# Nanobody substitutions against a PIN domain-containing protein

The target is a PIN domain-containing protein from Alphaproteobacteria.

Target sequence: MPCVLDASAVLCLLFSEKGADMVEARLGDASISVVNYTEVLSKLVDRGLDAEEAIRDLSDLDITVLPVGQEVAEEAARLRGLSKEAGLSLGDRFCLALARGLGVPAVTTDRAWKDIAKSAGIKVELVR

Starting nanobody, numbered sequentially along the chain: EVQLVESGGGLVQAGGSLRLSCVASGITSPLEVVAWYRQPPGNERDWVATILFDKTNYADSVKGRFTVSRDNAKNTLYLQMNSLEPEDTATYYCWDYYLGIWGQGTLVTVSS

In silico complex, binder last:
């Protein structure tokens, strides 16, 4: 079953946090937006990797990276009104917009997504 | 110059079948990430089915009745619709993710 990964889900796997096995089971079906891909890379750099190490580590997961265009960006903006109180970031809204556009669930560790995703007609798989 | 054109819509009796086509022209690479959407009269556009590379996914309302497929040699996306219900009445659109474009739509009307 195809899905899209939030940055939190990928980091959960990379850092072997609770739920990592659930994320690993989804890798064969997973895509990630280039925005969330950048978010993961940035977190790895914050943790002390140089950029080339971060890129190599993430490429080894073999997750399909999808570009984002203007239409996905506009959908991410439309989600702002629904997601504002929950504190979802711009990256979170790109992930949700991609999931909605492709008709696939979004995979995240963040419980705050459940209510907003339901309101927006997006399936969310919570890993944890 | 790049276009998606849907066809195959029409009036059909409940329980009947239709096959929609979406032909892509002016493209330089295969259709890899594509979807069908539908817009019922007076309502918002709803997702129907997606091909994401080698995988497919369907809206719950159409699972088991609709089949999405493609023929890369003809740059064509198909939607086979069986066991049609009046609730399937809508304008059906194809969408290409990488190109970021929609077709102009084909109307399907299911009468009871």
């Amino acid at each position: 079953m195809p899905c899209v990964l939030d940055a939190s889900a990928v980091l959960c796997l990379l850092f072997s946090e609770k739920g990592a096995d659930m994320v690993e089971a989804r890798l064969g079906d997973a895509s990630i937006s280039v925005v969330n891909y950048t978010e993961v890379l940035s977190k790895l750099v914050d943790r002390g990797l140089d950029a080339e190490e971060a890129i190599r580590d993430l490429s080894d997961l073999d997750i399909t990276v999808l570009p984002v265009g203007q239409e996905v960006a506009e959908e991410a903006a439309r989600l702002r009104g629904l997601s504002k109180e929950a504190g979802l970031s711009l990256g979170d809204r790109f992930c949700l917009a991609l999931a909605r556009g492709l008709g696939v669930p979004a995979v995240t560790t963040d419980r705050a997504w459940k209510d907003i995703a339901k309101s927006a007609g997006i399936k969310v798989e919570l890993v944890r | 110059e790049v276009q998606l054109v849907e066809s195959g819509g029409g009036l059909v009796q409940a329980g009947g079948s239709l096959r929609l086509s979406c032909v892509a022209s002016g493209i330089t690479s295969p259709l890899e990430v594509v979807a069908w959407y539908r817009q019922p009269p007076g309502n918002e556009r709803d997702w129907v089915a997606t091909i994401l590379f080698d995988k497919t996914n369907y809206a719950d309302s159409v699972k088991g009745r609709f089949t999405v497929s493609r023929d890369n040699a003809k740059n064509t996306l198909y939607l086979q619709m069986n066991s049609l219900e009046p609730e399937d009445t809508a304008t059906y659109y194809c969408w290409d993710y990488y190109l970021g474009i929609w077709g102009q739509g084909t109307l399907v009307t299911v009468s009871s």

All structures and outcomes here are computed predictions, and none has been measured.

## CDR3 and the target helix at Gln70

With G100D, predicted binding is stronger than for the starting design. The binder's Gly100, in CDR3, only grazes the target's Glu71, whereas Asp100 rests against Gly69 and Glu71 and hydrogen-bonds to the backbone of Gln70 and Glu71. These two residues begin a helix, so the carboxylate probably caps exposed backbone amides. Although the binder's Trp95 loses its hydrogen bond to Glu71 and its contact with Leu102, this mutant becomes the incumbent.

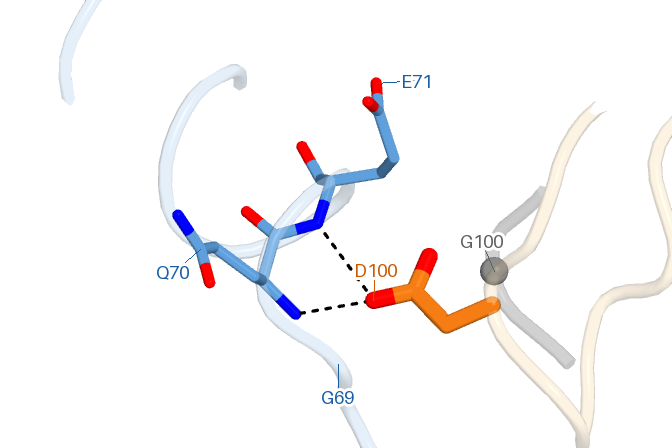
G100D beside target Gly69, Gln70 and Glu71, with the old side chain gray, the new one orange and the target's residues blue. Dashes in these pictures mark polar contacts in a single prediction; the text goes by what most predictions agree on, which may be fewer bonds.

V33R/D100E is predicted to bind far worse, and no reliable pose emerges. The binder's Val33, in CDR1, lies just within reach of the target's Leu102, where a long, charged arginine may fit poorly. Glutamate keeps the charge of Asp100 but may overshoot the helix backbone. Either could be responsible.

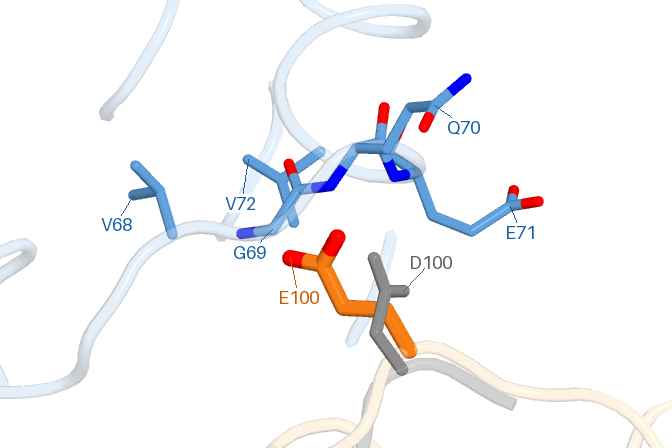
D100E, laid onto the earlier pose, with target residues Val68 to Val72.

## The patch around target Leu66 and Pro67

Y97F underperforms the incumbent in silico. The binder's Tyr97, in CDR3, lies against the target's Leu66, Pro67 and Leu98 and hydrogen-bonds to the Pro67 backbone. Phenylalanine keeps the nonpolar contacts and adds Leu102 but cannot make that bond, and the binder's framework Trp102 also loses its hydrogen bond to Glu71. An aromatic ring here seems to benefit from its hydroxyl.

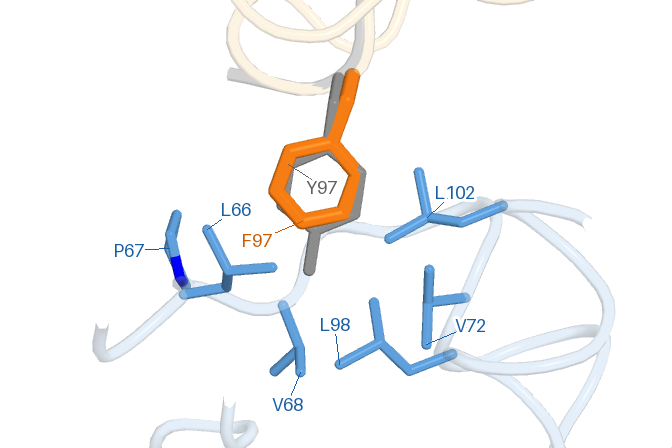
Y97F among target Leu66, Pro67, Leu98 and Leu102.

Predicted binding is also weaker for N57Y/Y98V. In CDR2, Tyr57 trades the asparagine's hydrogen bond to the target's Gly103 backbone for one to Leu102, and spreads over Pro2 and Leu102 to Val104. In CDR3, Val98 gives up the tyrosine's hold on Pro67. The binder's Val33 and Tyr97 gain contact with Leu102, but its Trp102 again loses the Glu71 bond. The losses appear to outweigh the added packing.

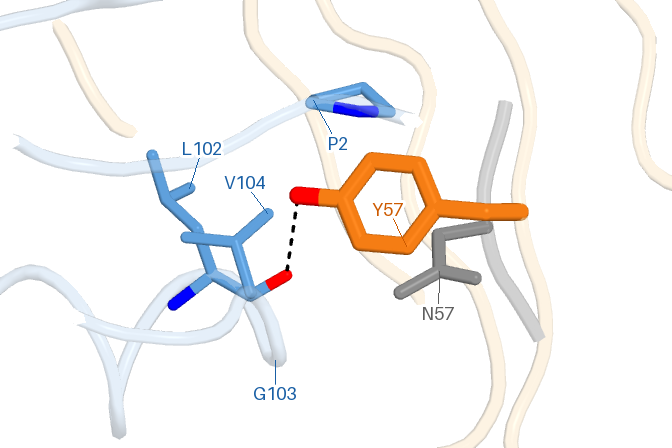
N57Y beside target Pro2, Leu102, Gly103 and Val104.

L52R/Y97Q is predicted to bind much worse and yields no dependable pose. The binder's Leu52, in CDR2, skims the target's Pro2, Ser31, Leu66 and Leu102. Both substitutions bring polar groups to mostly nonpolar surroundings, which may shed water poorly as a result.

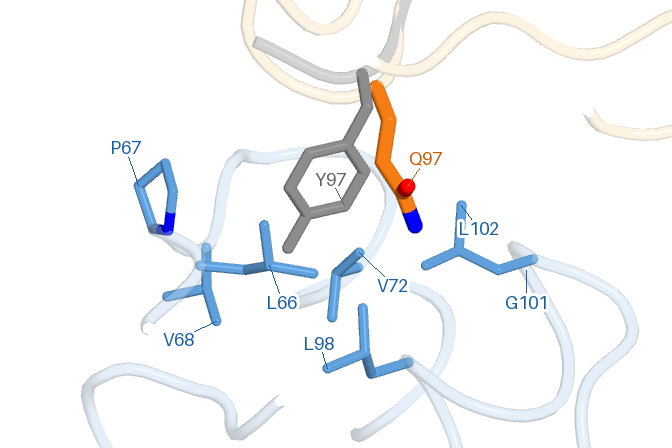
Y97Q, laid onto the earlier pose, near target Leu66, Pro67, Leu98 and Leu102.

T50A/Y97S underperforms by a wide margin in silico, and cannot be placed with confidence. The binder's Thr50, in CDR2, both touches the target's Leu102 and hydrogen-bonds to its backbone. Alanine lacks the hydroxyl for that bond, while serine is probably too small to cover the patch under Tyr97. The two effects cannot be separated.

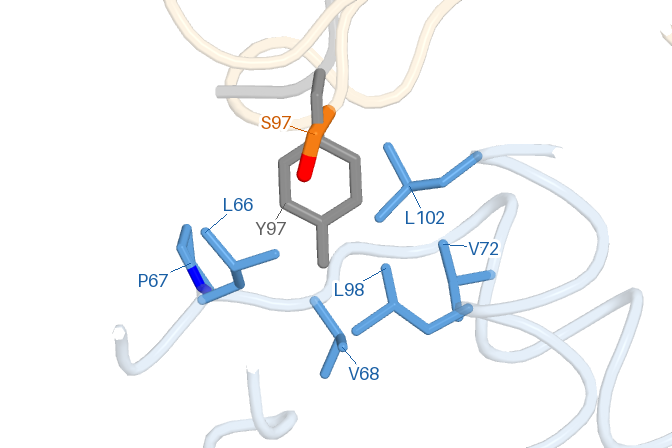
Y97S with target Leu66, Pro67, Leu98 and Leu102.

For Y97K/Y98F, predicted binding is far weaker, again without a settled pose. Phe98 retains a ring that could lie on the target's Pro67, so the likelier problem is lysine's charge among the leucines, though this pair does not prove it.

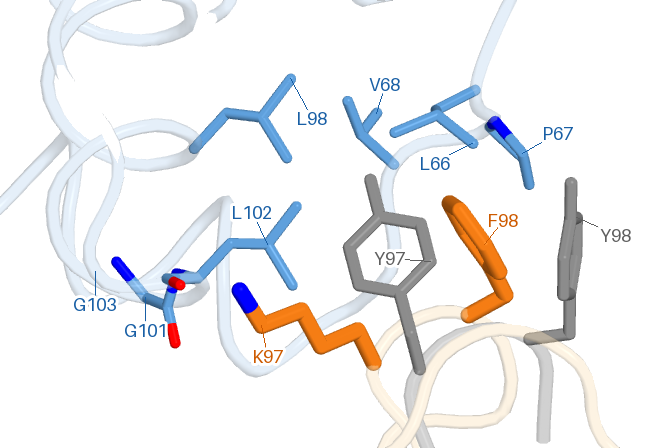
Y97K/Y98F, laid onto the earlier pose, near target Leu66, Pro67 and Leu98.

Y97D is predicted to bind far worse, so a single substitution here is enough to lose a reliable pose. Aspartate removes the ring that covers the target's Leu66, Pro67 and Leu98, and its charge is presumably costly to bury there.

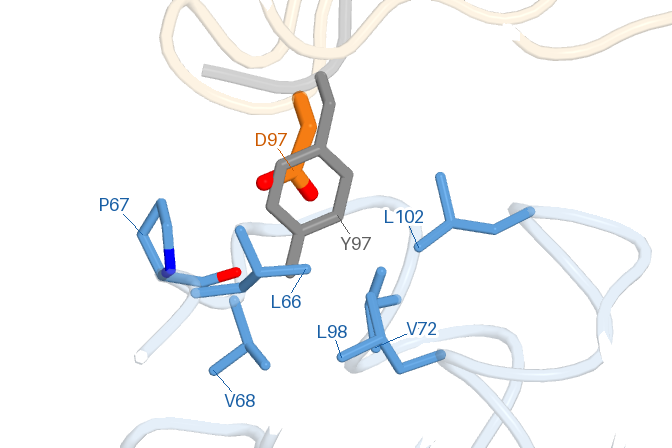
Y97D facing target Leu66, Pro67, Leu98 and Leu102.

## CDR2 and CDR3 across the target face

D100T underperforms severely in silico, leaving the binding mode uncertain. Threonine can cap helices too, but its lone neutral hydroxyl apparently cannot replace a carboxylate that engages the backbone of both Gln70 and Glu71 on the target.

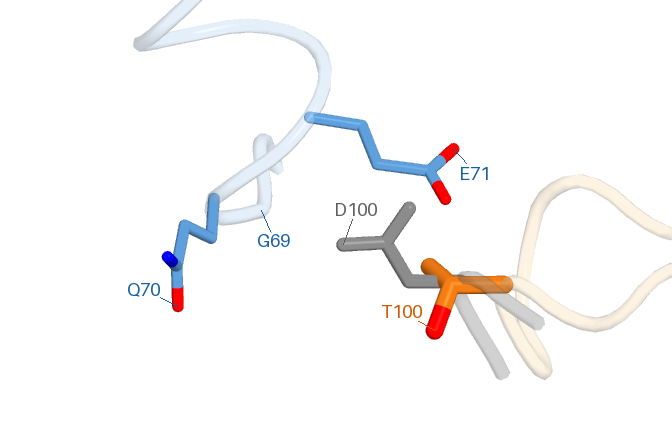
D100T beside target Gly69, Gln70 and Glu71.

L52I/Y97L outperforms the incumbent in silico and replaces it. Ile52 settles against the target's Pro2 and Leu102, which leucine only brushed. Leu97 covers Leu66, Pro67 and Leu98 without tyrosine's hydrogen bond, so that bond is dispensable in this combination. The binder's Val33, Asn57 and Trp95 gain contacts with Leu102, Pro2 and Val72 respectively, while its Phe53 leaves Leu66. A snugger nonpolar fit is plausible, but neither substitution can be credited alone.

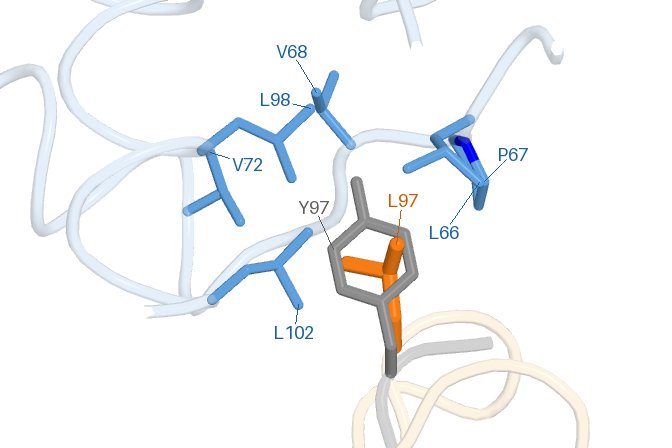
Y97L among target Leu66, Pro67, Leu98 and Leu102.

Y98I leaves predicted binding about the same, and the incumbent stays. The binder's Tyr98 now touches the target's Leu66 and Pro67. Isoleucine keeps only Pro67, and neighboring Leu97 loses its own contact with that proline. Position 98 therefore seems not to need a ring.

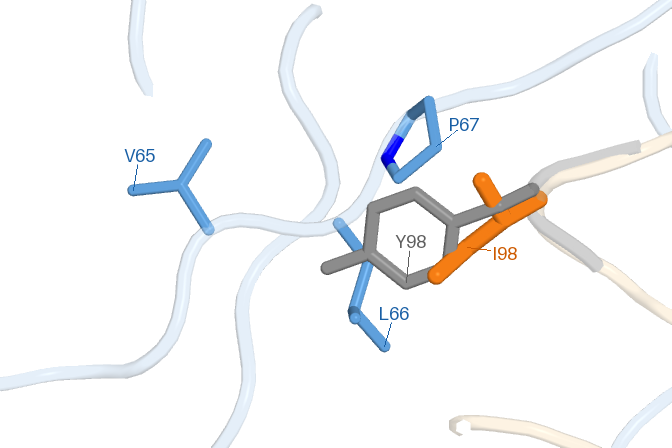
Y98I beside target Val65, Leu66 and Pro67.

N57H/D100I is predicted to bind much worse, with no trustworthy pose. Histidine replaces an asparagine that touches the target's Met1 and Pro2 and bonds to the Gly103 backbone. Isoleucine's side chain cannot hydrogen-bond to the start of the helix, which could suffice to explain the result, so little is learned about His57.

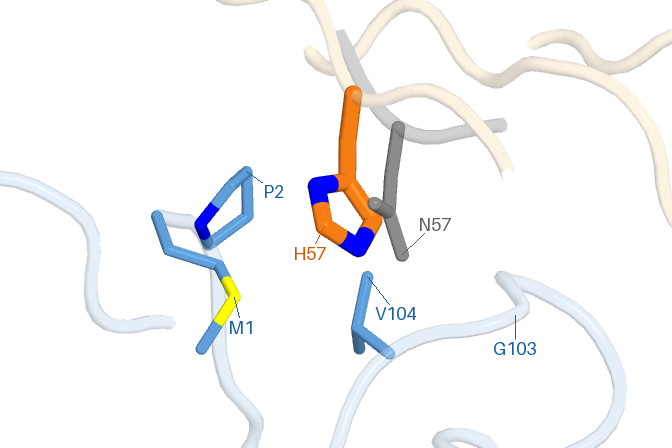
N57H near target Met1, Pro2, Gly103 and Val104.

Predicted binding is far weaker with N57L/L97P. Leu57 touches the target's Met1 and Val104 but gives up Pro2 and the Gly103 bond. Pro97 only grazes Pro67 and Leu102, leaving the patch that Leu97 covered, and may also distort CDR3. The binder's Val33 and Ile52 lose their contacts with Leu102 and Pro2 respectively, suggesting a wider loosening.

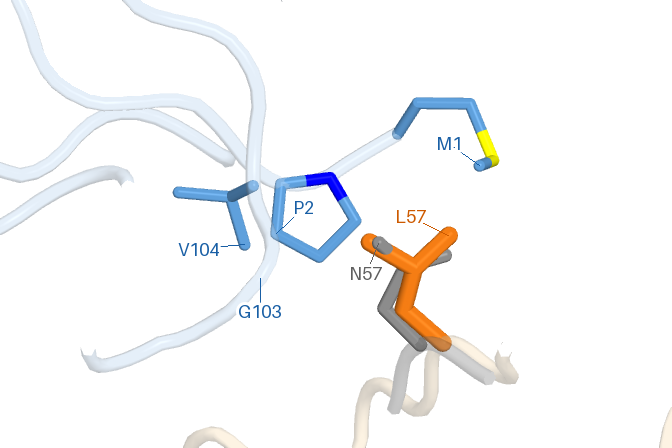
N57L near target Met1, Pro2, Gly103 and Val104.

## The target's Leu102 and N-terminus

T50I is predicted to bind far worse, and no firm pose is found. Isoleucine is branched like threonine but larger and without a hydroxyl. It forfeits the hydrogen bond to the target's Leu102 backbone and may crowd the site as well.

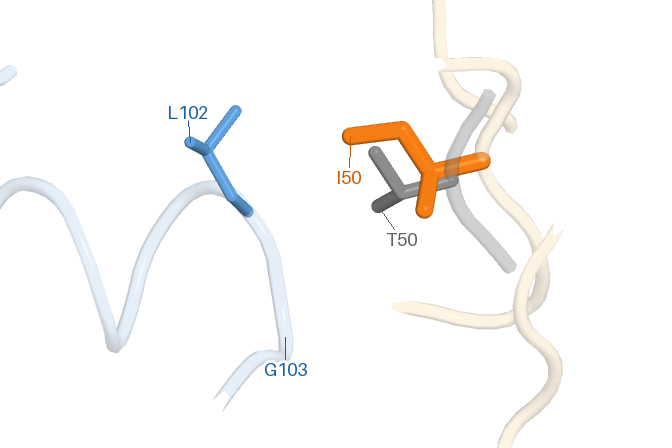
T50I beside target Leu102 and Gly103.

T56S/D100Y falls far short of the incumbent in silico. In CDR2, Ser56 loses threonine's faint touch on the target's Pro2. Tyr100 abandons the helix cap, lying on the target's Glu71, Val72, Glu75, Ala97 and Gly101 and bonding to the backbone of the last two. The pose shifts: the binder's Tyr37 gains backbone bonds to Leu102 and Gly103, but Val33 and Trp47 lose their packing on Leu102, and Thr50 its bond. The new contacts apparently cannot make up for the original ones.

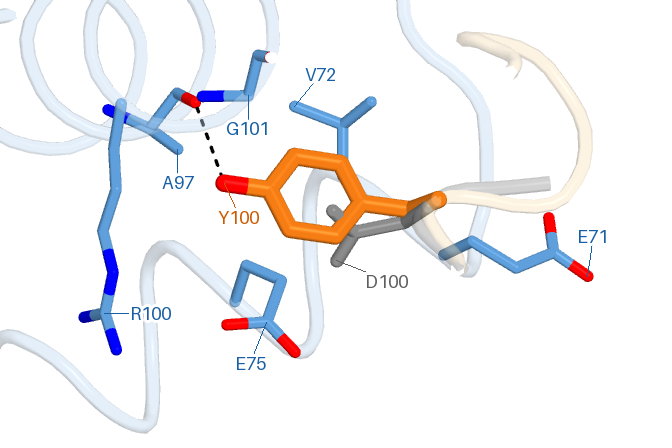
D100Y, with the old binder laid onto the new pose, near target Glu71, Val72, Glu75, Ala97 and Gly101.

With F53Y/N57I, predicted binding is stronger, and the mutant becomes the incumbent. Tyr53, in CDR2, rests on the target's Thr64 just as phenylalanine did. Ile57 gives up the Gly103 hydrogen bond but keeps Met1 and Pro2 and adds Val104, while the binder's Ile52 loses Pro2. A branched hydrophobe plausibly suits this nonpolar cluster, although Tyr53 may contribute in ways the contacts do not show.

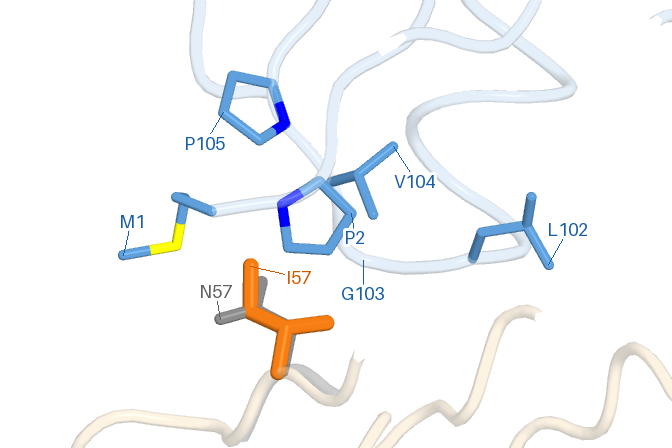
N57I among target Met1, Pro2, Gly103 and Val104.

I57M/D100T is predicted to bind much worse. Met57 keeps all of isoleucine's partners, but Thr100 only skims the target's Gly69, Gln70 and Glu71, without the backbone bonds. The binder's Trp95 regains its hydrogen bond to Glu71. Since D100T alone was very damaging earlier, the lost cap is the likely cause.

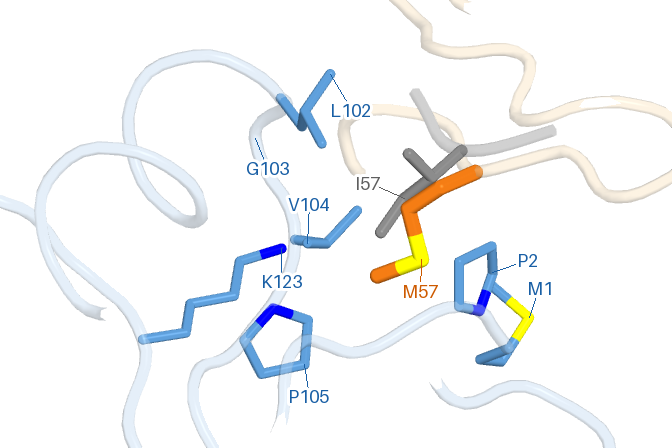
I57M among target Met1, Pro2, Gly103 and Val104.

For T50F, predicted binding is far weaker and the pose is unresolved. Like isoleucine, phenylalanine adds bulk beside the target's Leu102 while removing the backbone hydrogen bond. Extra hydrophobic surface seems a poor substitute for a small hydroxyl here.

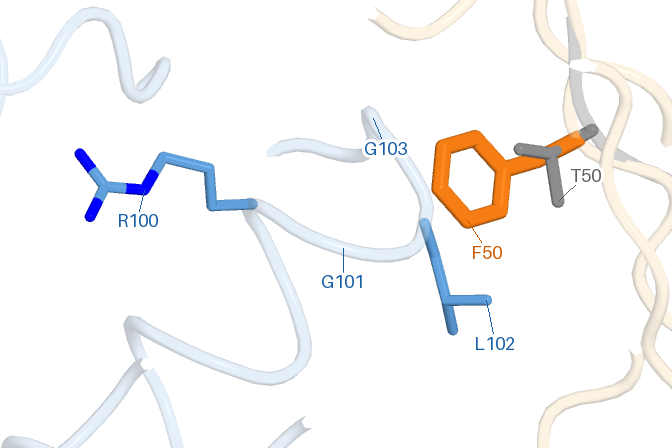
T50F, laid onto the earlier pose, with target residues Arg100 to Gly103.

W95Y underperforms heavily in silico. The binder's Trp95, in CDR3, spans the target's Glu71, Val72 and Gly101, whereas tyrosine reaches only Glu71. The binder's Lys55 also loses contact with Pro2. The broader indole ring is probably needed to bridge the two target helices.

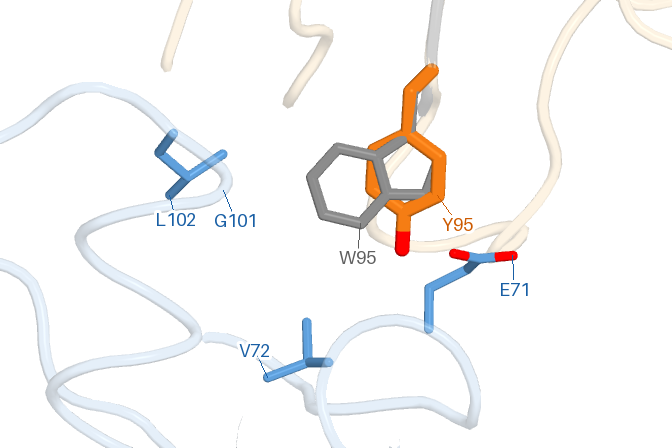
W95Y with target Glu71, Val72, Gly101 and Leu102.

## The complete interface

The best design carries L52I/F53Y/N57I/Y97L/G100D. It is predicted to bind far better than the starting nanobody, with a confidently modelled interface.

Final sequence: EVQLVESGGGLVQAGGSLRLSCVASGITSPLEVVAWYRQPPGNERDWVATIIYDKTIYADSVKGRFTVSRDNAKNTLYLQMNSLEPEDTATYYCWDLYLDIWGQGTLVTVSS

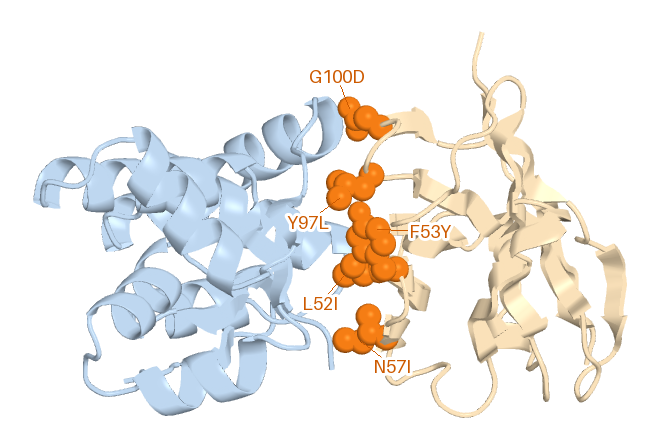
The final complex, with the target pale blue, the binder pale orange and side chains that differ from the start as orange spheres.

The predictions favor a binder that combines nonpolar packing with hydrogen bonds to the target's backbone. Aspartate suits binder position 100, at the start of the Gln70 helix, and threonine suits position 50, against Leu102. Position 95 favors tryptophan across Glu71, Val72 and Gly101. Position 97 needs a sizeable hydrophobe on Leu66, Pro67 and Leu98, with leucine favored alongside Ile52. Isoleucine at 57, tested together with Tyr53, covers Met1, Pro2 and Val104, while position 98 accepts tyrosine or isoleucine.

The binder's framework residues Tyr37, Trp47 and Trp102 add hydrogen bonds to the target's Gly101, Leu102 and Glu71 respectively, and its Lys55 forms a salt bridge with Asp29, though none of these was varied. The predictions argue against charged or small polar side chains or proline at binder position 97, bulky hydrophobes at 50, a smaller ring at 95, and giving up the short carboxylate at 100.